Shaping a Nanobody Against a Helical Site on an Acetyltransferase

A glutamate on a helix of the target, an acetyltransferase from Synechococcales, met three consecutive backbone or side-chain positions of the starting nanobody's CDR3 loop. Around it lay a largely helical surface of charged residues interspersed with leucines. All structures and binding effects described here were predicted by computation, and none was measured.

The target sequence, possibly one domain of the enzyme, was MAEPTLQELQDSIEELEAYRNRLRDDVIAMGKKLKLPQKRIDATVAEHAELQRLEEVLEQLLKQRDTMANA

The starting nanobody, 122 residues long, was QVQLQESGGGLVQAGDSLRLSCTTSGSINSGYSMGWFRQAPGEEREFGASISWTGYTLYADSVKGRFTISRDNAKNTVYLQMNSLKAEDTAVYYCAASNRLDMTSSSRVDYWGQGTQVTVSS

Predicted complex (target, then binder):
Amino acid sequence: MAEPTLQELQDSIEELEAYRNRLRDDVIAMGKKLKLPQKRIDATVAEHAELQRLEEVLEQLLKQRDTMANA
Amino acid sequence: QVQLQESGGGLVQAGDSLRLSCTTSGSINSGYSMGWFRQAPGEEREFGASISWTGYTLYADSVKGRFTISRDNAKNTVYLQMNSLKAEDTAVYYCAASNRLDMTSSSRVDYWGQGTQVTVSS
């Protein structure tokens, strides 16, 4: 597999951010529908396993992009 | 409606430290990054630093090692500790919030503060 270009990497970051934001918004919307206090909604988002995994991947992609930009 | 209010700007000497604060007047949902951009006269706003909702930080190369961003979620406040200030750090500093972890471009910023002037004399 060829390494991505800087632009392809940036496109992947943006796509993954969009997916993460949709998932986060769904979690928030469910909490509001259930009338949970805002502190509990915030905790649910922060502790959400799939959101944590998406952020870890995003962090790795950002580090890769920074490495490519410096090369 | 989210509003961002900066404070802590002022006039300092080269080599001094200064801490900027940014407090939201509204609730920022979990999952927003917070950060600082700066704009010198005649220049475009440039990214300075950001911190994600989970604490992942990004810094512009020009400030790495000298600036530290942190956030206090209980106070809805983000801080920028600026050490070893140089004349080239003189700018209006804008607090920013973004729905993206990568908020290193101004086009990705969702909310801007009013700006606070930092002037570093030599």
């Amino acid at each position: 597999m060829a390494e991505p270009t800087l632009q392809e990497l940036q496109d992947s970051i943006e796509e993954l951010e969009a997916y993460r934001n949709r998932l986060r918004d769904d979690v928030i919307a469910m909490g509001k529908k259930l009338k949970l206090p805002q502190k509990r909604i915030d905790a649910t988002v922060a502790e959400h396993a799939e959101l944590q995994r998406l952020e870890e991947v995003l962090e790795q992609l950002l580090k890769q992009r920074d490495t490519m930009a410096n090369a | 409606q989210v509003q961002l209010q900066e404070s802590g700007g002022g006039l300092v000497q080269a080599g001094d430290s200064l801490r900027l604060s940014c407090t939201t007047s509204g609730s920022i949902n979990s999952g927003y990054s917070m950060g600082w951009f700066r704009q010198a006269p005649g220049e475009e706003r440039e990214f300075g630093a950001s911190i994600s909702w989970t604490g992942y930080t990004l810094y512009a190369d020009s400030v790495k090692g000298r600036f530290t961003i942190s956030r206090d979620n209980a106070k809805n406040t983000v801080y920028l500790q600026m050490n070893s200030l140089k004349a080239e750090d003189t700018a209006v500093y804008y607090c920013a919030a973004s729905n993206r972890l990568d908020m290193t471009s101004s086009s990705r910023v969702d909310y801007w503060g009013q700006g606070t002037q930092v002037t570093v004399s030599s």

Residues were numbered sequentially along each chain, without an antibody numbering scheme. The glutamate was target E17, and its binder partners were R100, L101 and D102. Binder CDR1 lay against target I28, D42 and V45, while CDR2 reached target E59 and L62. Each trial mutated the best design so far, called the working design.

Trial 1 evaluated W53L and T54Y in CDR2, which together were predicted to help binding. Both original residues had only grazed the target. L53 still made little contact, but Y54 packed against target A46, L51, Q52 and E55 and hydrogen-bonded to the backbone of target V45. Filling this patch may have helped, as may removing the bulky tryptophan, but the effects could not be separated. Both mutations were kept.

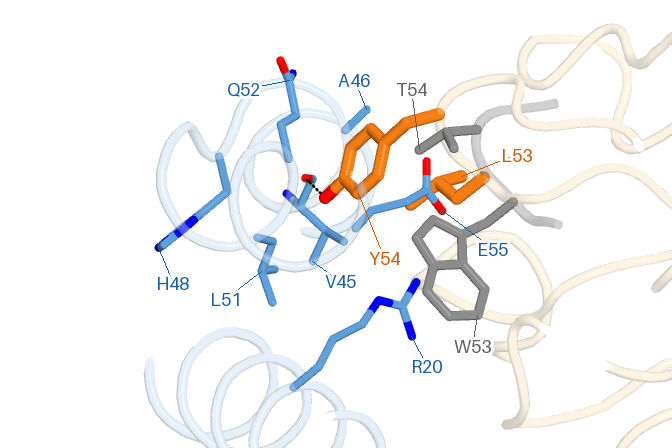
W53L and T54Y near target V45, A46, L51, Q52 and E55, with old side chains gray, new ones orange and target residues blue. In every panel, a dashed line is a polar contact in that particular model; the discussion ignores those that don't recur across predictions.

In trial 2, the Y56V variant's affinity was estimated to be higher than that of the working design. This CDR2 tyrosine had rested on target E59 and L62, whereas valine retained only E59. Meanwhile, binder L53 settled onto target V45 and A46, and binder L58 onto target L62. The smaller side chain probably let its neighbors sit closer, and V56 was carried forward.

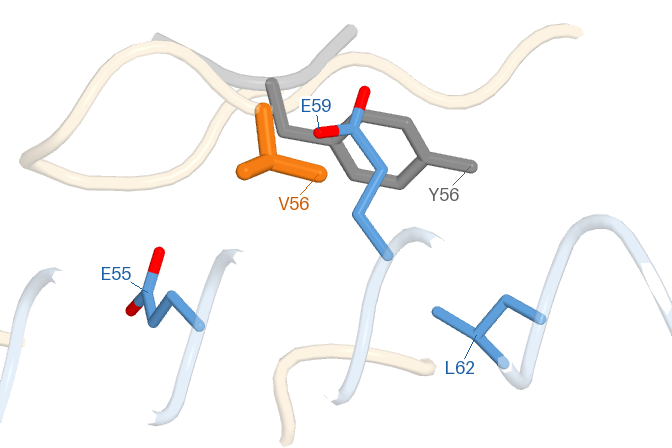
Y56V beside target E55, E59 and L62.

In trial 3, with L101Y in CDR3, predicted affinity decreased sharply. Leucine had packed on target L58 and L62. Tyrosine kept those contacts, added target E17, R20, E55 and E59, and hydrogen-bonded to the backbone of the last two. Binder L58 lost its packing on target L62, but the contacts did little to explain so large a drop. The mutation was discarded.

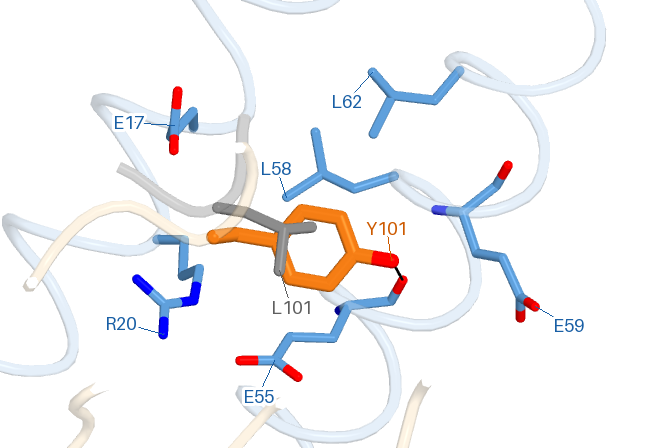
L101Y among target E17, R20, E55, L58, E59 and L62.

Trial 4 tested L58Y in the binder's CDR2, which was predicted to hurt binding severely. Leucine had packed against target L62, while tyrosine merely brushed it and target E59. The ring apparently could not reproduce the fit between two aliphatic side chains, so leucine stayed.

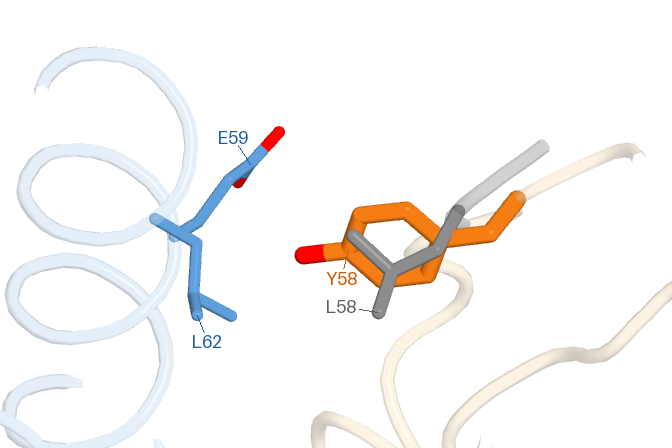
Binder mutation L58Y near target E59 and L62.

In trial 5, the N99D and T104E variant, altered twice in CDR3, was estimated to have lower affinity than the working design. Binder N99 had hydrogen-bonded to target R20, N21 and R24, but aspartate retained only the bond to N21. Binder E104 turned a faint contact with target R65 into a salt bridge, yet also approached the like-charged target D66. Lost hydrogen bonds and repulsion may have outweighed the new ion pair. Neither mutation was kept.

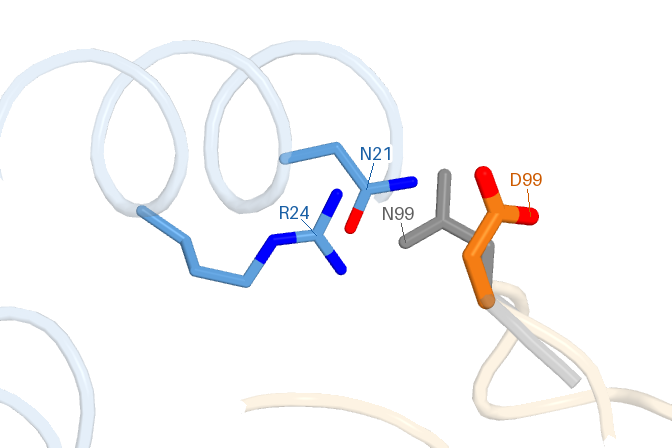
N99D beside target N21 and R24.

In trial 6, Y54S increased the predicted affinity. Serine gave up the tyrosine's broad packing and instead hydrogen-bonded to target E55 through both backbone and side chain. Binder V56 also gained packing on that glutamate. A short hydroxyl group can donate a hydrogen bond to a carboxylate close to the loop, which seemed to be worth more than the ring's coverage. S54 entered the working design.

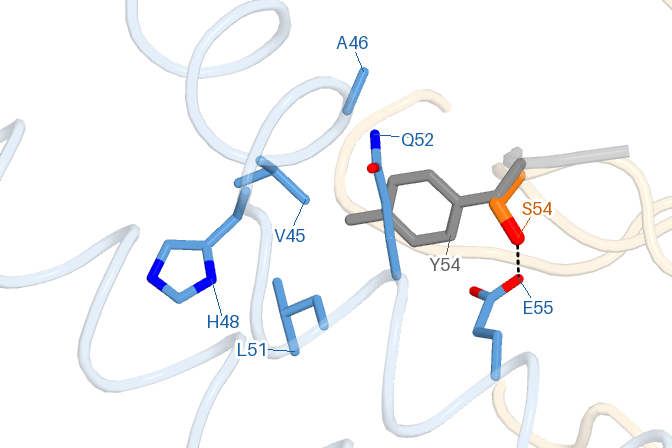
Y54S near target V45, A46, L51, Q52 and E55.

Trial 7 combined G31I in CDR1 with D102L in CDR3, and the pair was predicted to hurt binding greatly. No reliable bound structure emerged. Previously, binder G31 had made a backbone hydrogen bond to target R20, and binder D102 had bonded to target E17, packed on L62 and formed a salt bridge with R65. Leucine could not supply that charge, and isoleucine may have crowded CDR1. Either could have been responsible, and both were dropped.

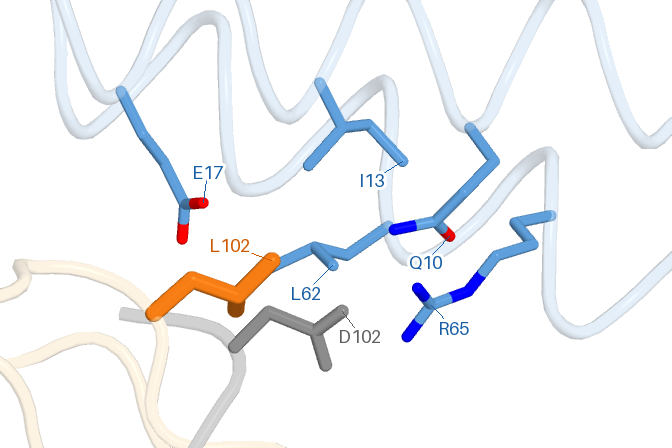
D102L, laid onto the earlier design's pose, near target E17, L62 and R65.

In trial 8, the affinity of the CDR1 variant S30Y was estimated to be below that of the working design. Serine had hydrogen-bonded to target D42, whereas tyrosine packed on target I28, K32 and Q38. Binder G31 also lost its bond to target R20. The new packing apparently did not repay the lost polar contacts, and serine remained.

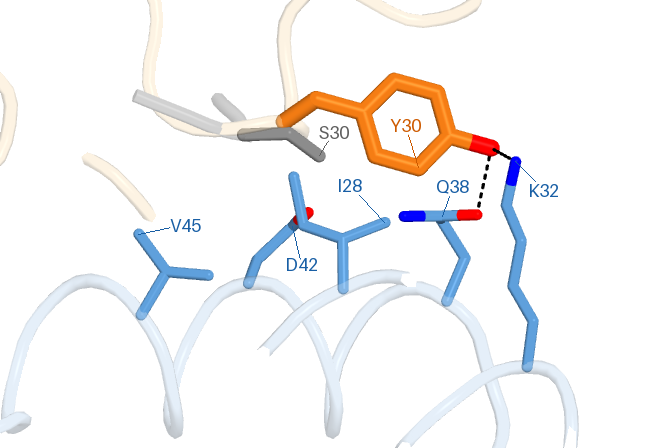
S30Y near target I28, K32, Q38 and D42.

In trial 9, with S54T and L101Y together, predicted affinity increased. Binder T54 preserved serine's hydrogen bonds to target E55 and, with its extra methyl group, packed on target A46, L51, Q52 and E55. Binder Y101 spanned target E17, E55, L58, E59 and L62, and binder S30 regained packing on target D42 and V45. Both mutations were kept.

The same L101Y mutation had fared badly in trial 3, when position 54 held tyrosine. Both positions contacted target E55, so two large rings may have been hard to accommodate together. The value of Y101 thus seemed to depend on its surroundings.

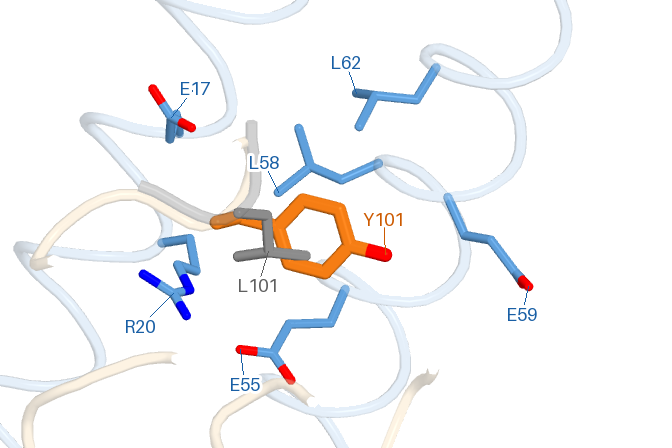
L101Y against target E17, E55, L58, E59 and L62.

Trial 10 evaluated Y101V, which was predicted to hurt binding. Valine kept the backbone bond to target E17 and packed on target R20, E55 and L58, but no longer reached E59 or L62. Binder N29, S33 and L53 each lost a hydrogen bond as well. With threonine at 54, valine was probably too short to span the site, and Y101 was retained.

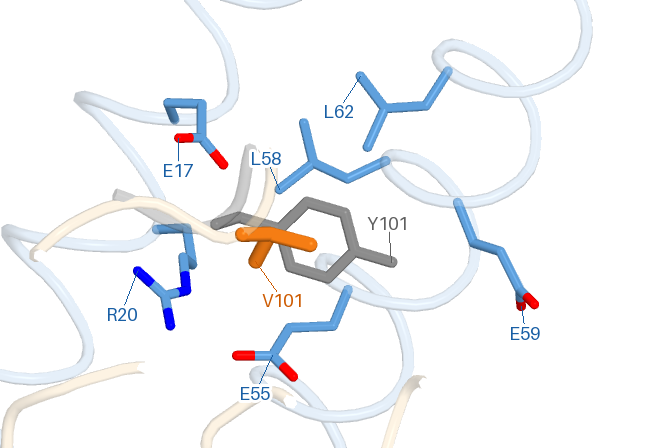
Y101V among target E17, R20, E55, L58, E59 and L62.

In trial 11, the R100Y and D102L variant's affinity was estimated to be far lower than that of the working design. It yielded no dependable complex. These CDR3 mutations removed two salt bridges at once, from binder R100 to target E17 and from binder D102 to target R65. Losing that charge complementarity was a plausible cause, though neither mutation was tested alone. Both were rejected.

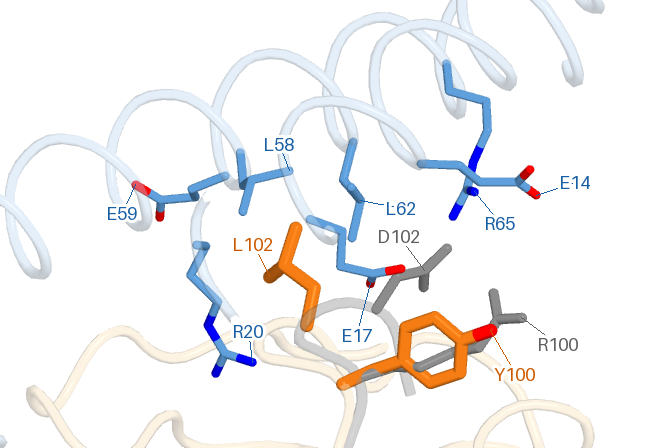
R100Y and D102L, laid onto the earlier design's pose, near target E17, L62 and R65.

In trial 12, with S33R in CDR1 and Y101R in CDR3, predicted affinity fell steeply. Again the binder could not be placed with confidence. Binder S33 had hydrogen-bonded to target R20, so arginine there risked both crowding and repulsion. Arginine at 101 might have suited the nearby glutamates, but it sacrificed the ring lying on target L58 and L62. The working design was unchanged.

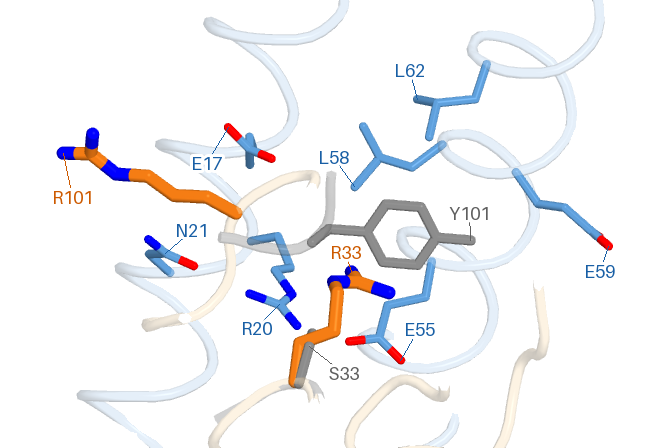
S33R and Y101R, laid onto the earlier design's pose, near target R20, E55, L58 and L62.

Trial 13 paired S27G in CDR1 with D102S, and together they were predicted to hurt binding considerably. Binder S27 had scarcely met target Q38, and glycine made no lasting contact. Binder S102 lost the salt bridge to target R65 and only skimmed target E17 and L62. Position 102 was the likelier source of the loss, although CDR1 also shed packing. Neither mutation was kept.

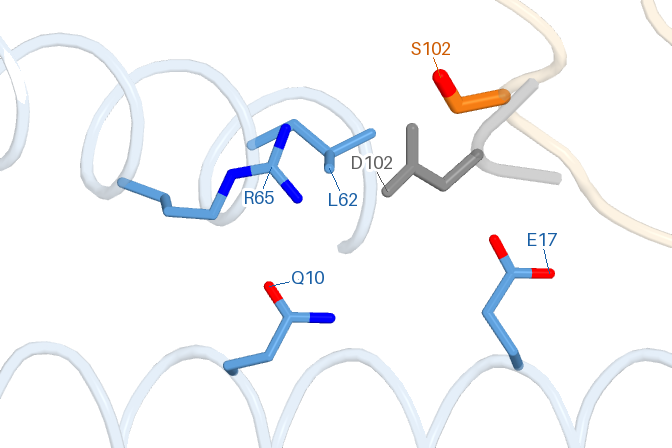
D102S near target E17, L62 and R65.

In trial 14, the S27N and D102T variant's affinity was estimated to lie far below that of the working design. Binder N27 gained a hydrogen bond and packing with target Q38. Binder T102 bonded to target E17 and packed on L62, but target R65 lost both its salt bridge and its hydrogen bond from binder T104. Both mutations were set aside. Every replacement of D102 had accompanied a large predicted loss, which implicated its charge, although each came with a second mutation.

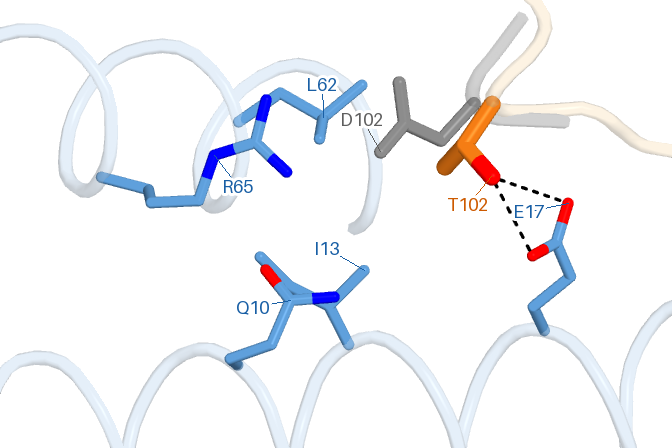
D102T near target E17, L62 and R65.

In trial 15, with T54N and R100N, predicted affinity decreased markedly. Binder N54 kept some packing but lost contact with target L51 and both hydrogen bonds to target E55. Binder N100 traded the salt bridge with target E17 for a hydrogen bond to target N21. Either weakened anchor could have accounted for the decline, and T54 and R100 stayed.

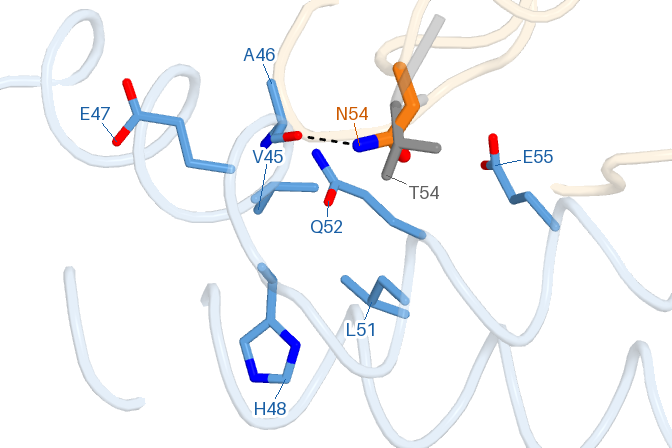
T54N near target A46, L51, Q52 and E55.

Trial 16 evaluated L58K in the binder, which was predicted to hurt binding. The leucine by then only grazed target E59 and L62, and lysine formed a salt bridge with E59. However, binder N29 and S30 lost packing on target I28, D42 and V45. An ion pair at the interface's edge may have offered too little to offset this, and leucine was retained.

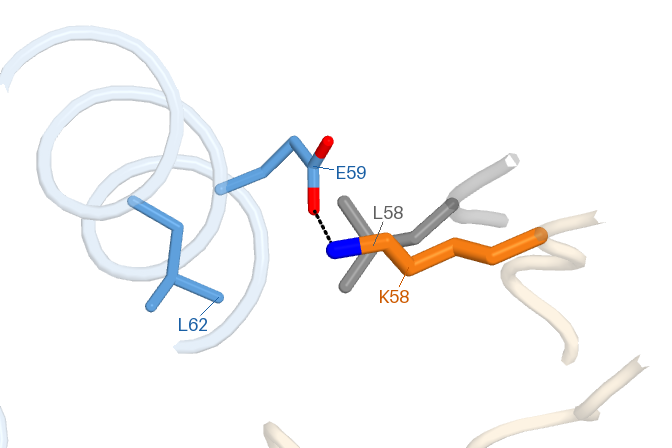
Binder mutation L58K beside target E59 and L62.

The best design overall came from trial 9. It carried W53L, Y56V and L101Y, with position 54 back at its original threonine. Its interface was modelled with confidence, and it was predicted to bind far better than the starting nanobody.

Its sequence was QVQLQESGGGLVQAGDSLRLSCTTSGSINSGYSMGWFRQAPGEEREFGASISLTGVTLYADSVKGRFTISRDNAKNTVYLQMNSLKAEDTAVYYCAASNRYDMTSSSRVDYWGQGTQVTVSS

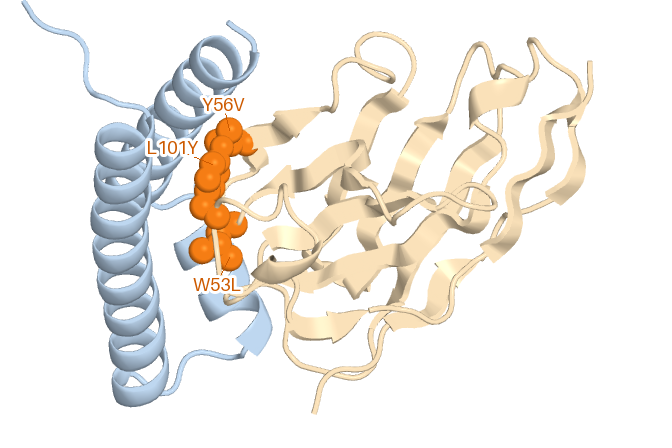
The final complex, with the target pale blue, the binder pale orange and side chains differing from the start as orange spheres.

Taken together, the predictions favored a CDR3 with complementary charges: binder R100 facing target E17 and binder D102 facing target R65, with N99 hydrogen-bonding nearby. Tyrosine suited binder position 101, across target L58 and L62, when position 54 was threonine. In CDR2 they favored a small hydroxyl side chain at 54 for target E55, compact hydrophobic residues at 53 and 56, and leucine at 58. In CDR1 they favored serine at 30 for target D42 and, less certainly, small residues at 31 and 33. They weighed against removing the CDR3 charges, placing tyrosines at both 54 and 101, and adding bulk or peripheral salt bridges at the expense of existing contacts.